# Minibinder replacements against a head decoration protein

The target is a head decoration protein from Thermodesulfobacteriota.

Target sequence: MEETTLNQKTLIASDTYDPVLKKQTIGTGIDLIAGTILGRVTASRKLLAYAAASNDGSQNPVGVLMEDASAAASDVDAVVGFPGAYVKGNMIGLDQAGEDALEARGIIFI

Starting binder: SEEQIKQLKRFLKAIDYRIRQLTKILNGDDDDDDPDYAYYRYYYRNADEGSIEAEISKLERFKESYQARLAALEAA

Predicted structure:
Amino acid sequence: MEETTLNQKTLIASDTYDPVLKKQTIGTGIDLIAGTILGRVTASRKLLAYAAASNDGSQNPVGVLMEDASAAASDVDAVVGFPGAYVKGNMIGLDQAGEDALEARGIIFI
Amino acid sequence: SEEQIKQLKRFLKAIDYRIRQLTKILNGDDDDDDPDYAYYRYYYRNADEGSIEAEISKLERFKESYQARLAALEAA
């Protein structure tokens, strides 16, 4: 039984486990769309798409991009989701290792 | 690099899927077997066609950018 309506995006999966949302800097690279799993670059503290094979810190996922980010030519600030429940099928770049790591941070995929 | 190529291909796949879902909504398609489409249909249930078309246009611009980067990386 569907418990509740999605609020503002197709990404939030629960009305009883409110996501923690915070504006963060998305580092220059490529344009990213909402639902992208993000990792933090250790040196700059900026977020890039989670890339399990990287070695700059972005191999460790930390959150979910909640809005599109036009970061191909410059850094942009965008809303990022942290602890909360998210729609698994709408995520981009989520693998089993990333899902396990994010669950330990209170970020759950349904 | 190979990692960047894999990442761009993943984004292209995801963006094509999202455009397909929004296009189904514009066309009034009924796809009861896809639970992810159920979220799209519900979320956009009150959206006007113009706003859905604008979202598709933005996604097509991002797709164009991904394709250009991918072509440049594969040529290098």

Every structure and outcome here is computed, and none has been measured.

## Y39L and R69D

Problem: Binder Y39, in helix 2, rests against target V87. Binder R69, in helix 3, contacts target I30 and hydrogen-bonds to the target's G29 backbone. What do leucine and aspartate bring?

Solution: Predicted affinity falls, and the starting design remains the incumbent. L39 and D69 only graze target V87 and I30, respectively. Both are probably too short to maintain the old contacts.

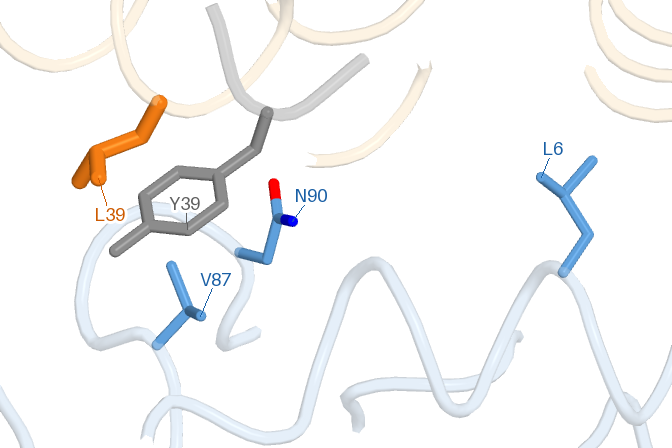
Y39L near target V87 and N90, with the old side chain gray, the new one orange and target residues blue. In every panel, a dashed line is a polar contact in that particular model; some don't hold up in repeat predictions, and the text doesn't count them.

## L8W, I15M and Y40Q

Problem: In binder helix 1, L8 grazes target I30 and I15 lies against target I33. Y40, in helix 2, brushes target T10 and N90. How does this candidate fare?

Solution: It badly underperforms in silico, with no reliable placement on the target. Bulky tryptophan may crowd the interface, but the three effects cannot be separated.

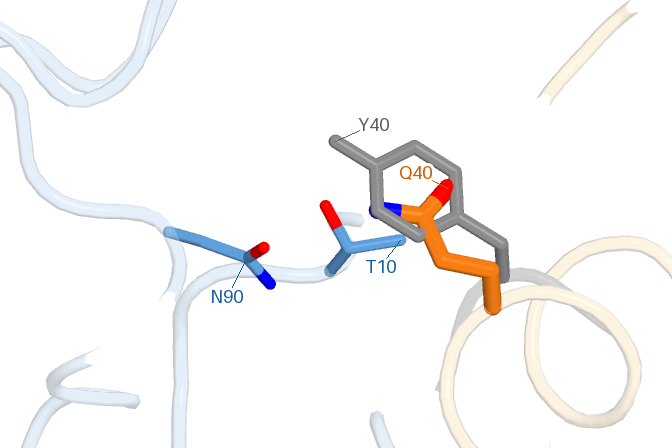
Y40Q, overlaid on the earlier pose, near target T10 and N90.

## R10S, Y43H and K58G

Problem: Binder R10 skims target I92 and G93, Y43 leans on target K9 and T10, and K58 forms a salt bridge with target D68. What follows from shrinking one side chain in each helix?

Solution: The candidate is inferior by the score, and its position is uncertain. Glycine cannot keep the salt bridge and may loosen helix 3.

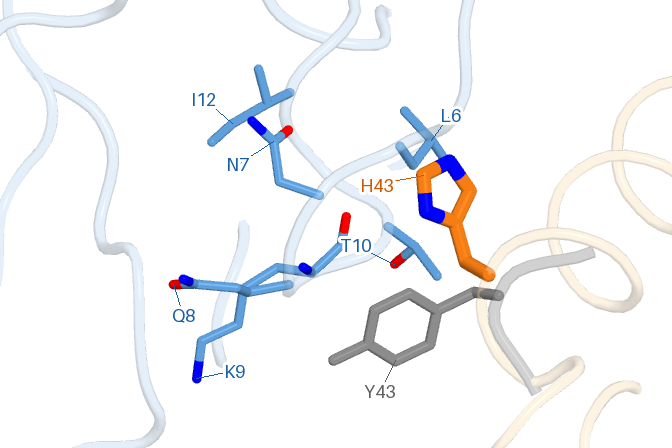
Y43H, overlaid on the earlier pose, near target K9 and T10.

## F11Q

Problem: Binder F11, in helix 1, sits among target I30, L32, T36, A49 and I92. What happens when an amide replaces its ring?

Solution: Predicted affinity rises, and F11Q joins the incumbent. Q11 still touches target L32 and adds hydrogen bonds to target T36 and the I33 backbone. Nearby, binder Q4 and Q7 gain contacts. This largely hydrophobic patch apparently rewards a neutral side chain that can satisfy its polar groups.

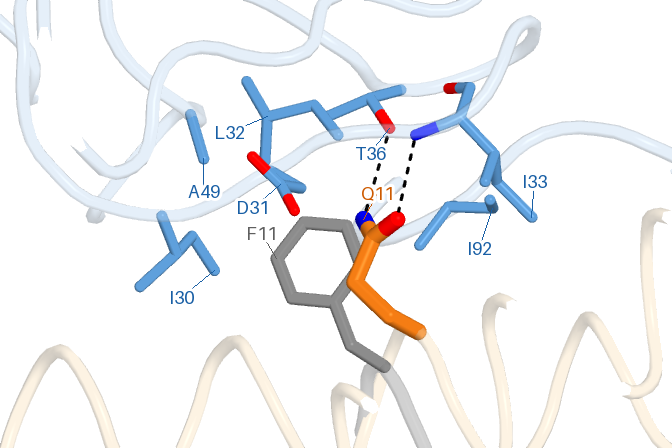
F11Q among target L32, I33 and T36.

## E3P, R18G and R69H

Problem: Binder E3 touches target A51. R18, also in helix 1, hydrogen-bonds to the target backbone at A34 and N90, as R69 does at G29. How does the interface respond?

Solution: The modelled interface deteriorates sharply, leaving no dependable pose. Losing both arginines' reach is a plausible cause, and proline and glycine may also disturb the helix.

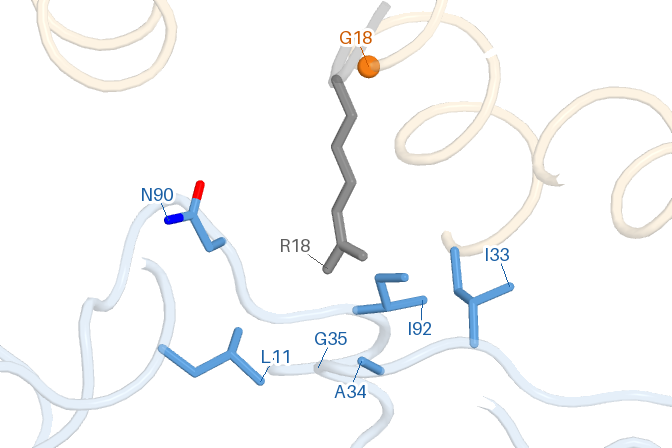
R18G near target A34 and N90.

## A38L

Problem: Binder A38, in helix 2, has no consistent target contact. Does a larger side chain matter here?

Solution: Predicted affinity is essentially unchanged, so the incumbent stays. Leucine finds no lasting partner either, which probably explains the result.

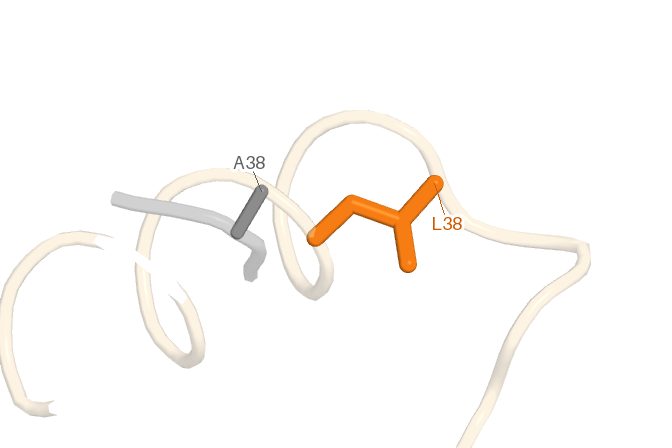
A38L, with no target residue close enough to draw.

## R18I and D36N

Problem: Binder R18 bonds to the backbone of target A34 and N90, while D36, in helix 2, rests on target G89. What comes of removing both charges?

Solution: Predicted affinity falls steeply. N36 keeps its contact, but I18 merely brushes target I33. Isoleucine's side chain cannot donate hydrogen bonds, making R18I the likelier cause.

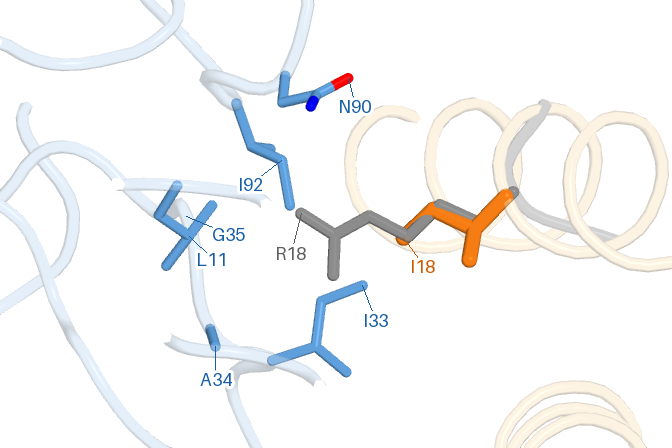
R18I near target I33, A34 and N90.

## Q11D, Y43F and E55N

Problem: Binder Q11 hydrogen-bonds to target I33 and T36, Y43 lies against target K9 and T10, and E55, in helix 3, bonds to target N7. Where does this candidate land?

Solution: It is far inferior by the score and has no trustworthy pose. Aspartate is shorter than glutamine and lacks its donor group, so Q11D is a suspect, though not an isolated one.

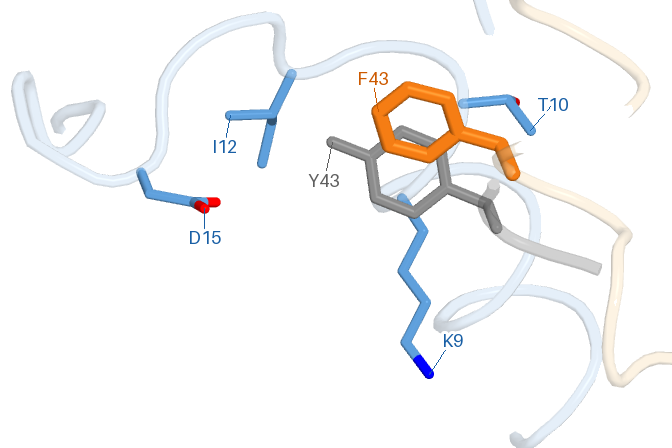
Y43F beside target K9, T10 and I12.

## Q4M and Q11K

Problem: Binder Q4 touches target I30, and Q11 nestles against target L32, I33 and T36. What do methionine and lysine do in their places?

Solution: The candidate underperforms heavily in silico, and its placement is unresolved. Lysine may put an unpaired charge into a site suited to an amide, although Q4M could contribute.

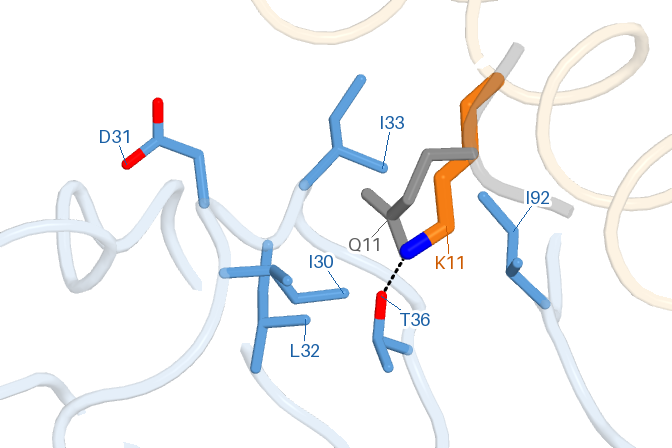
Q11K near target L32, I33 and T36.

## Q7I, L8V and Y66F

Problem: In binder helix 1, Q7 touches target A49 and bonds to the target's Y50 backbone, while L8 meets target I30. Y66, in helix 3, contacts target D31 and I33 and bonds to the former's backbone. What is the effect of trading these hydrogen bonds for nonpolar surface?

Solution: The modelled interface improves, and all three replacements carry forward. I7 contacts target I30 and A49, while V8 and F66 preserve their predecessors' packing. A closer fit around target I30 may outweigh the lost bonds, but no single replacement can take the credit.

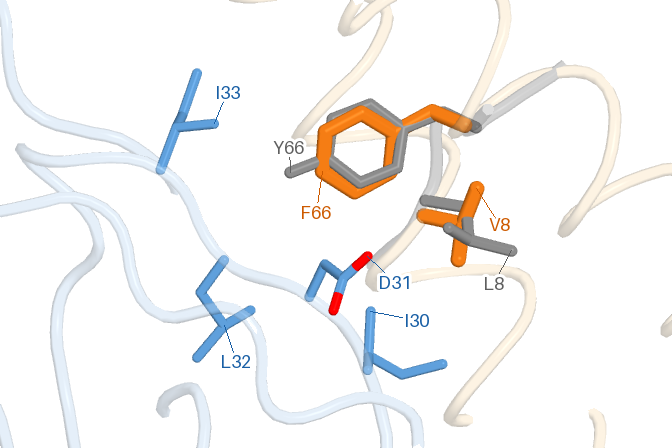
Y66F and L8V near target I30, D31 and I33.

## Q4I, R10E and R18H

Problem: Along binder helix 1, Q4 meets target I30, R10 skims target Y50, I92 and G93, and R18 bonds to target A34 and N90. Which way does predicted affinity move?

Solution: Predicted affinity falls a long way. I4 and E10 make only glancing contacts, and H18 has no stable partner. The missing arginine bonds probably matter, as may the looser contact with target I30.

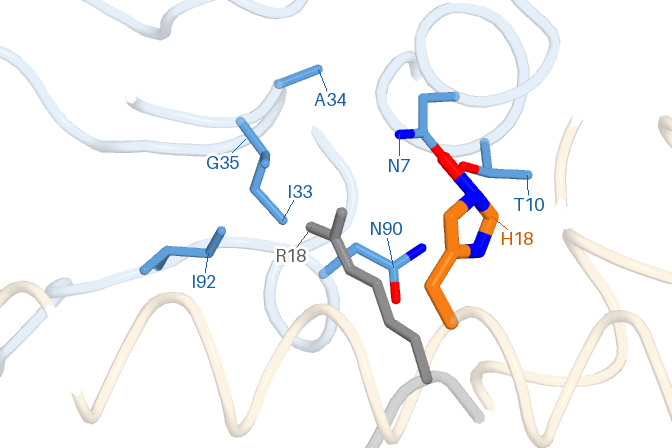
R18H near target A34, G35 and N90.

## Y44M and R69D

Problem: Binder Y44, in helix 2, rests on target T10, and R69 bonds to the target's G29 backbone. How do a flexible side chain and a reversed charge compare?

Solution: The candidate underperforms in silico. M44 reaches target L6 and T10, but D69 sits near target D31, where the negative charges likely repel. Binder Y40 and Y43 also lose hydrogen bonds.

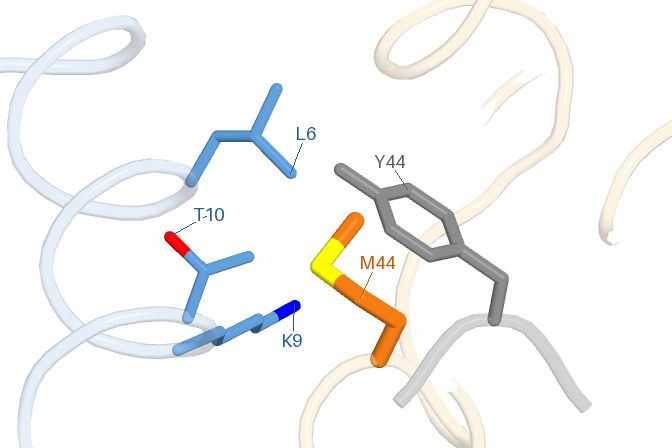
Y44M beside target L6, K9 and T10.

## Q11Y, I15F and Y40N

Problem: Binder Q11 bonds to target I33 and T36, I15 contacts target I33, and Y40 both touches and bonds to target N90. What if helix 1 gains two rings while helix 2 loses one?

Solution: The modelled interface deteriorates severely, with no convincing arrangement of the pair. The rings may crowd target I33 and disrupt the hydrogen bonding there, though this is conjecture.

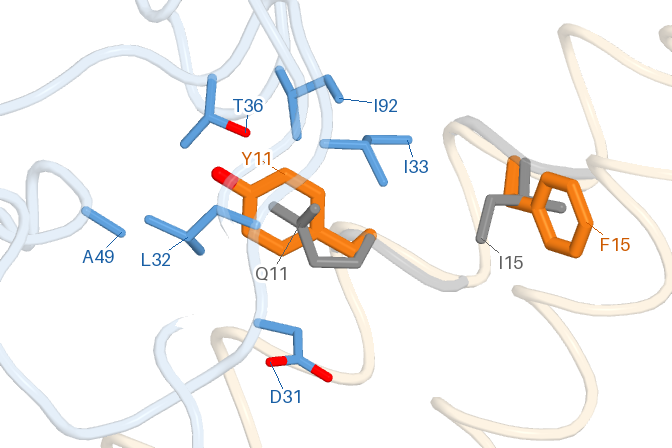
Q11Y and I15F, overlaid on the earlier pose, near target I33 and T36.

## R10D and G50A

Problem: Binder R10 lightly touches target Y50, I92 and G93, while G50, in helix 3, has no regular target contact. Do these peripheral positions matter?

Solution: The candidate outperforms the incumbent in silico and replaces it. D10 only skims target I92 and G93, and binder A50 stays out of contact, so the contacts do not explain the gain. Alanine might steady the helix, but its effect is not isolated.

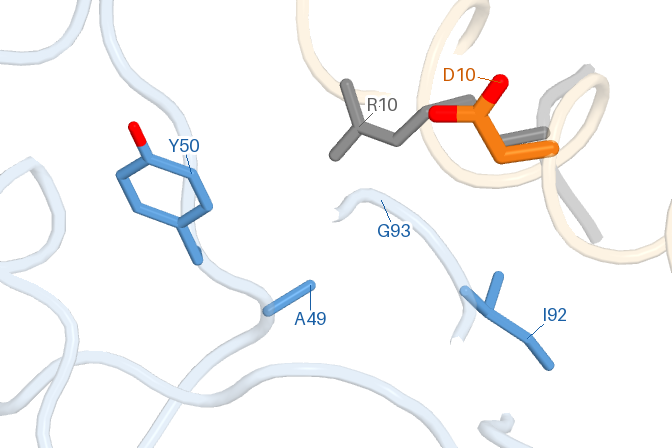
R10D near target Y50, I92 and G93.

## R18H

Problem: Binder R18 still bonds to the backbone of target A34 and N90. What does histidine do as the sole replacement?

Solution: Predicted affinity falls sharply. H18 makes only faint contacts, and binder Y40 loses its bond to target N90. Together with the glycine and isoleucine candidates, this suggests that the site needs arginine's length and hydrogen-bond donors.

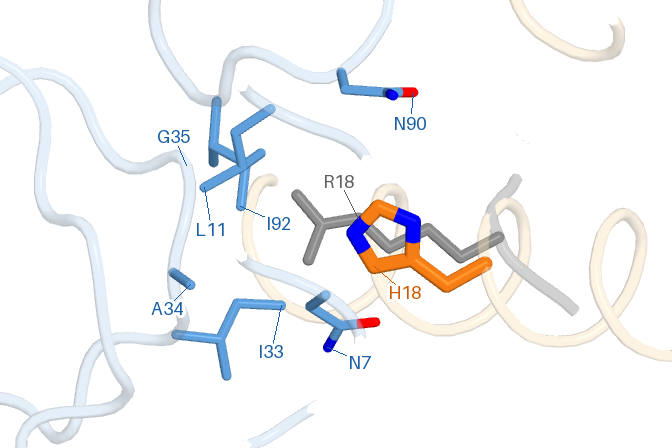
R18H near target N7, I33, A34 and N90.

## I7L

Problem: Binder I7 lies against target I30 and A49. What changes when its isomer, leucine, takes over?

Solution: The candidate is far inferior by the score, and I7 stays. L7 touches the same residues, so the contacts leave the drop unexplained. The position of the side chain's branch may matter to the fit.

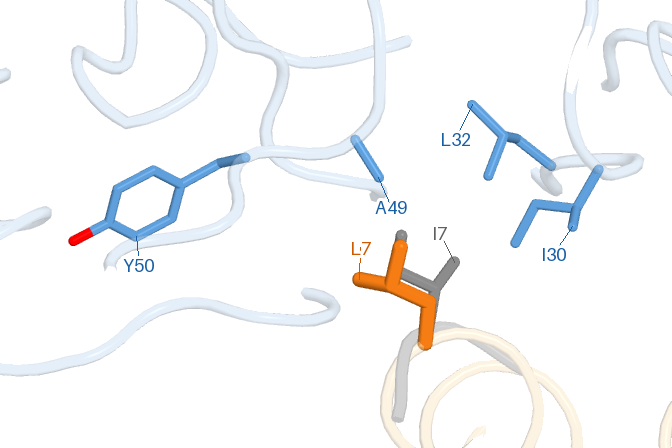
I7L beside target I30 and A49.

## What the target wants

The best design carries Q7I, L8V, R10D, F11Q, G50A and Y66F. It far outperforms the start in silico, with a confidently predicted interface.

Final binder: SEEQIKIVKDQLKAIDYRIRQLTKILNGDDDDDDPDYAYYRYYYRNADEASIEAEISKLERFKESFQARLAALEAA

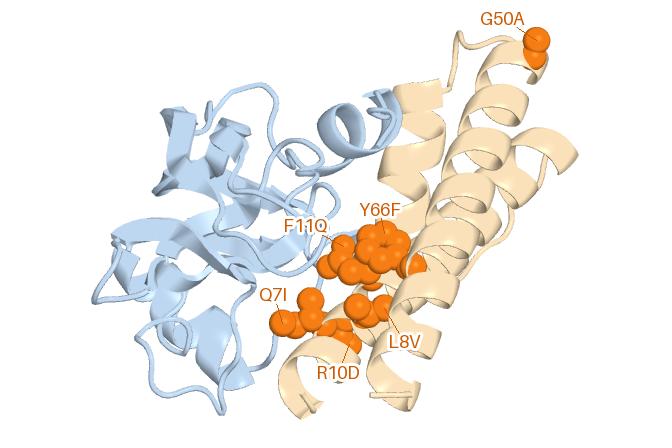
The final complex, with the target pale blue, the binder pale orange and replaced side chains as orange spheres.

The predictions favor a helix 1 that hydrogen-bonds to the target backbone. The clearest preferences are a neutral amide at binder position 11, for target I33 and T36, and arginine at 18, for target A34 and N90. Around these, binder I7 and V8 cover target I30, with isoleucine strongly preferred to leucine at 7, while I15, F62 and F66 meet target I33.

With less certainty, since these positions change only in combinations, the predictions favor keeping the helix 2 tyrosines: Y39 on target V87, Y40 on target N90, Y43 on target K9 and T10, and Y44 on target L6. The same holds for R69, which reaches the target's G29 backbone. They disfavor charged or aromatic residues at binder position 11, shorter side chains at 18, and an acid at 69 beside target D31.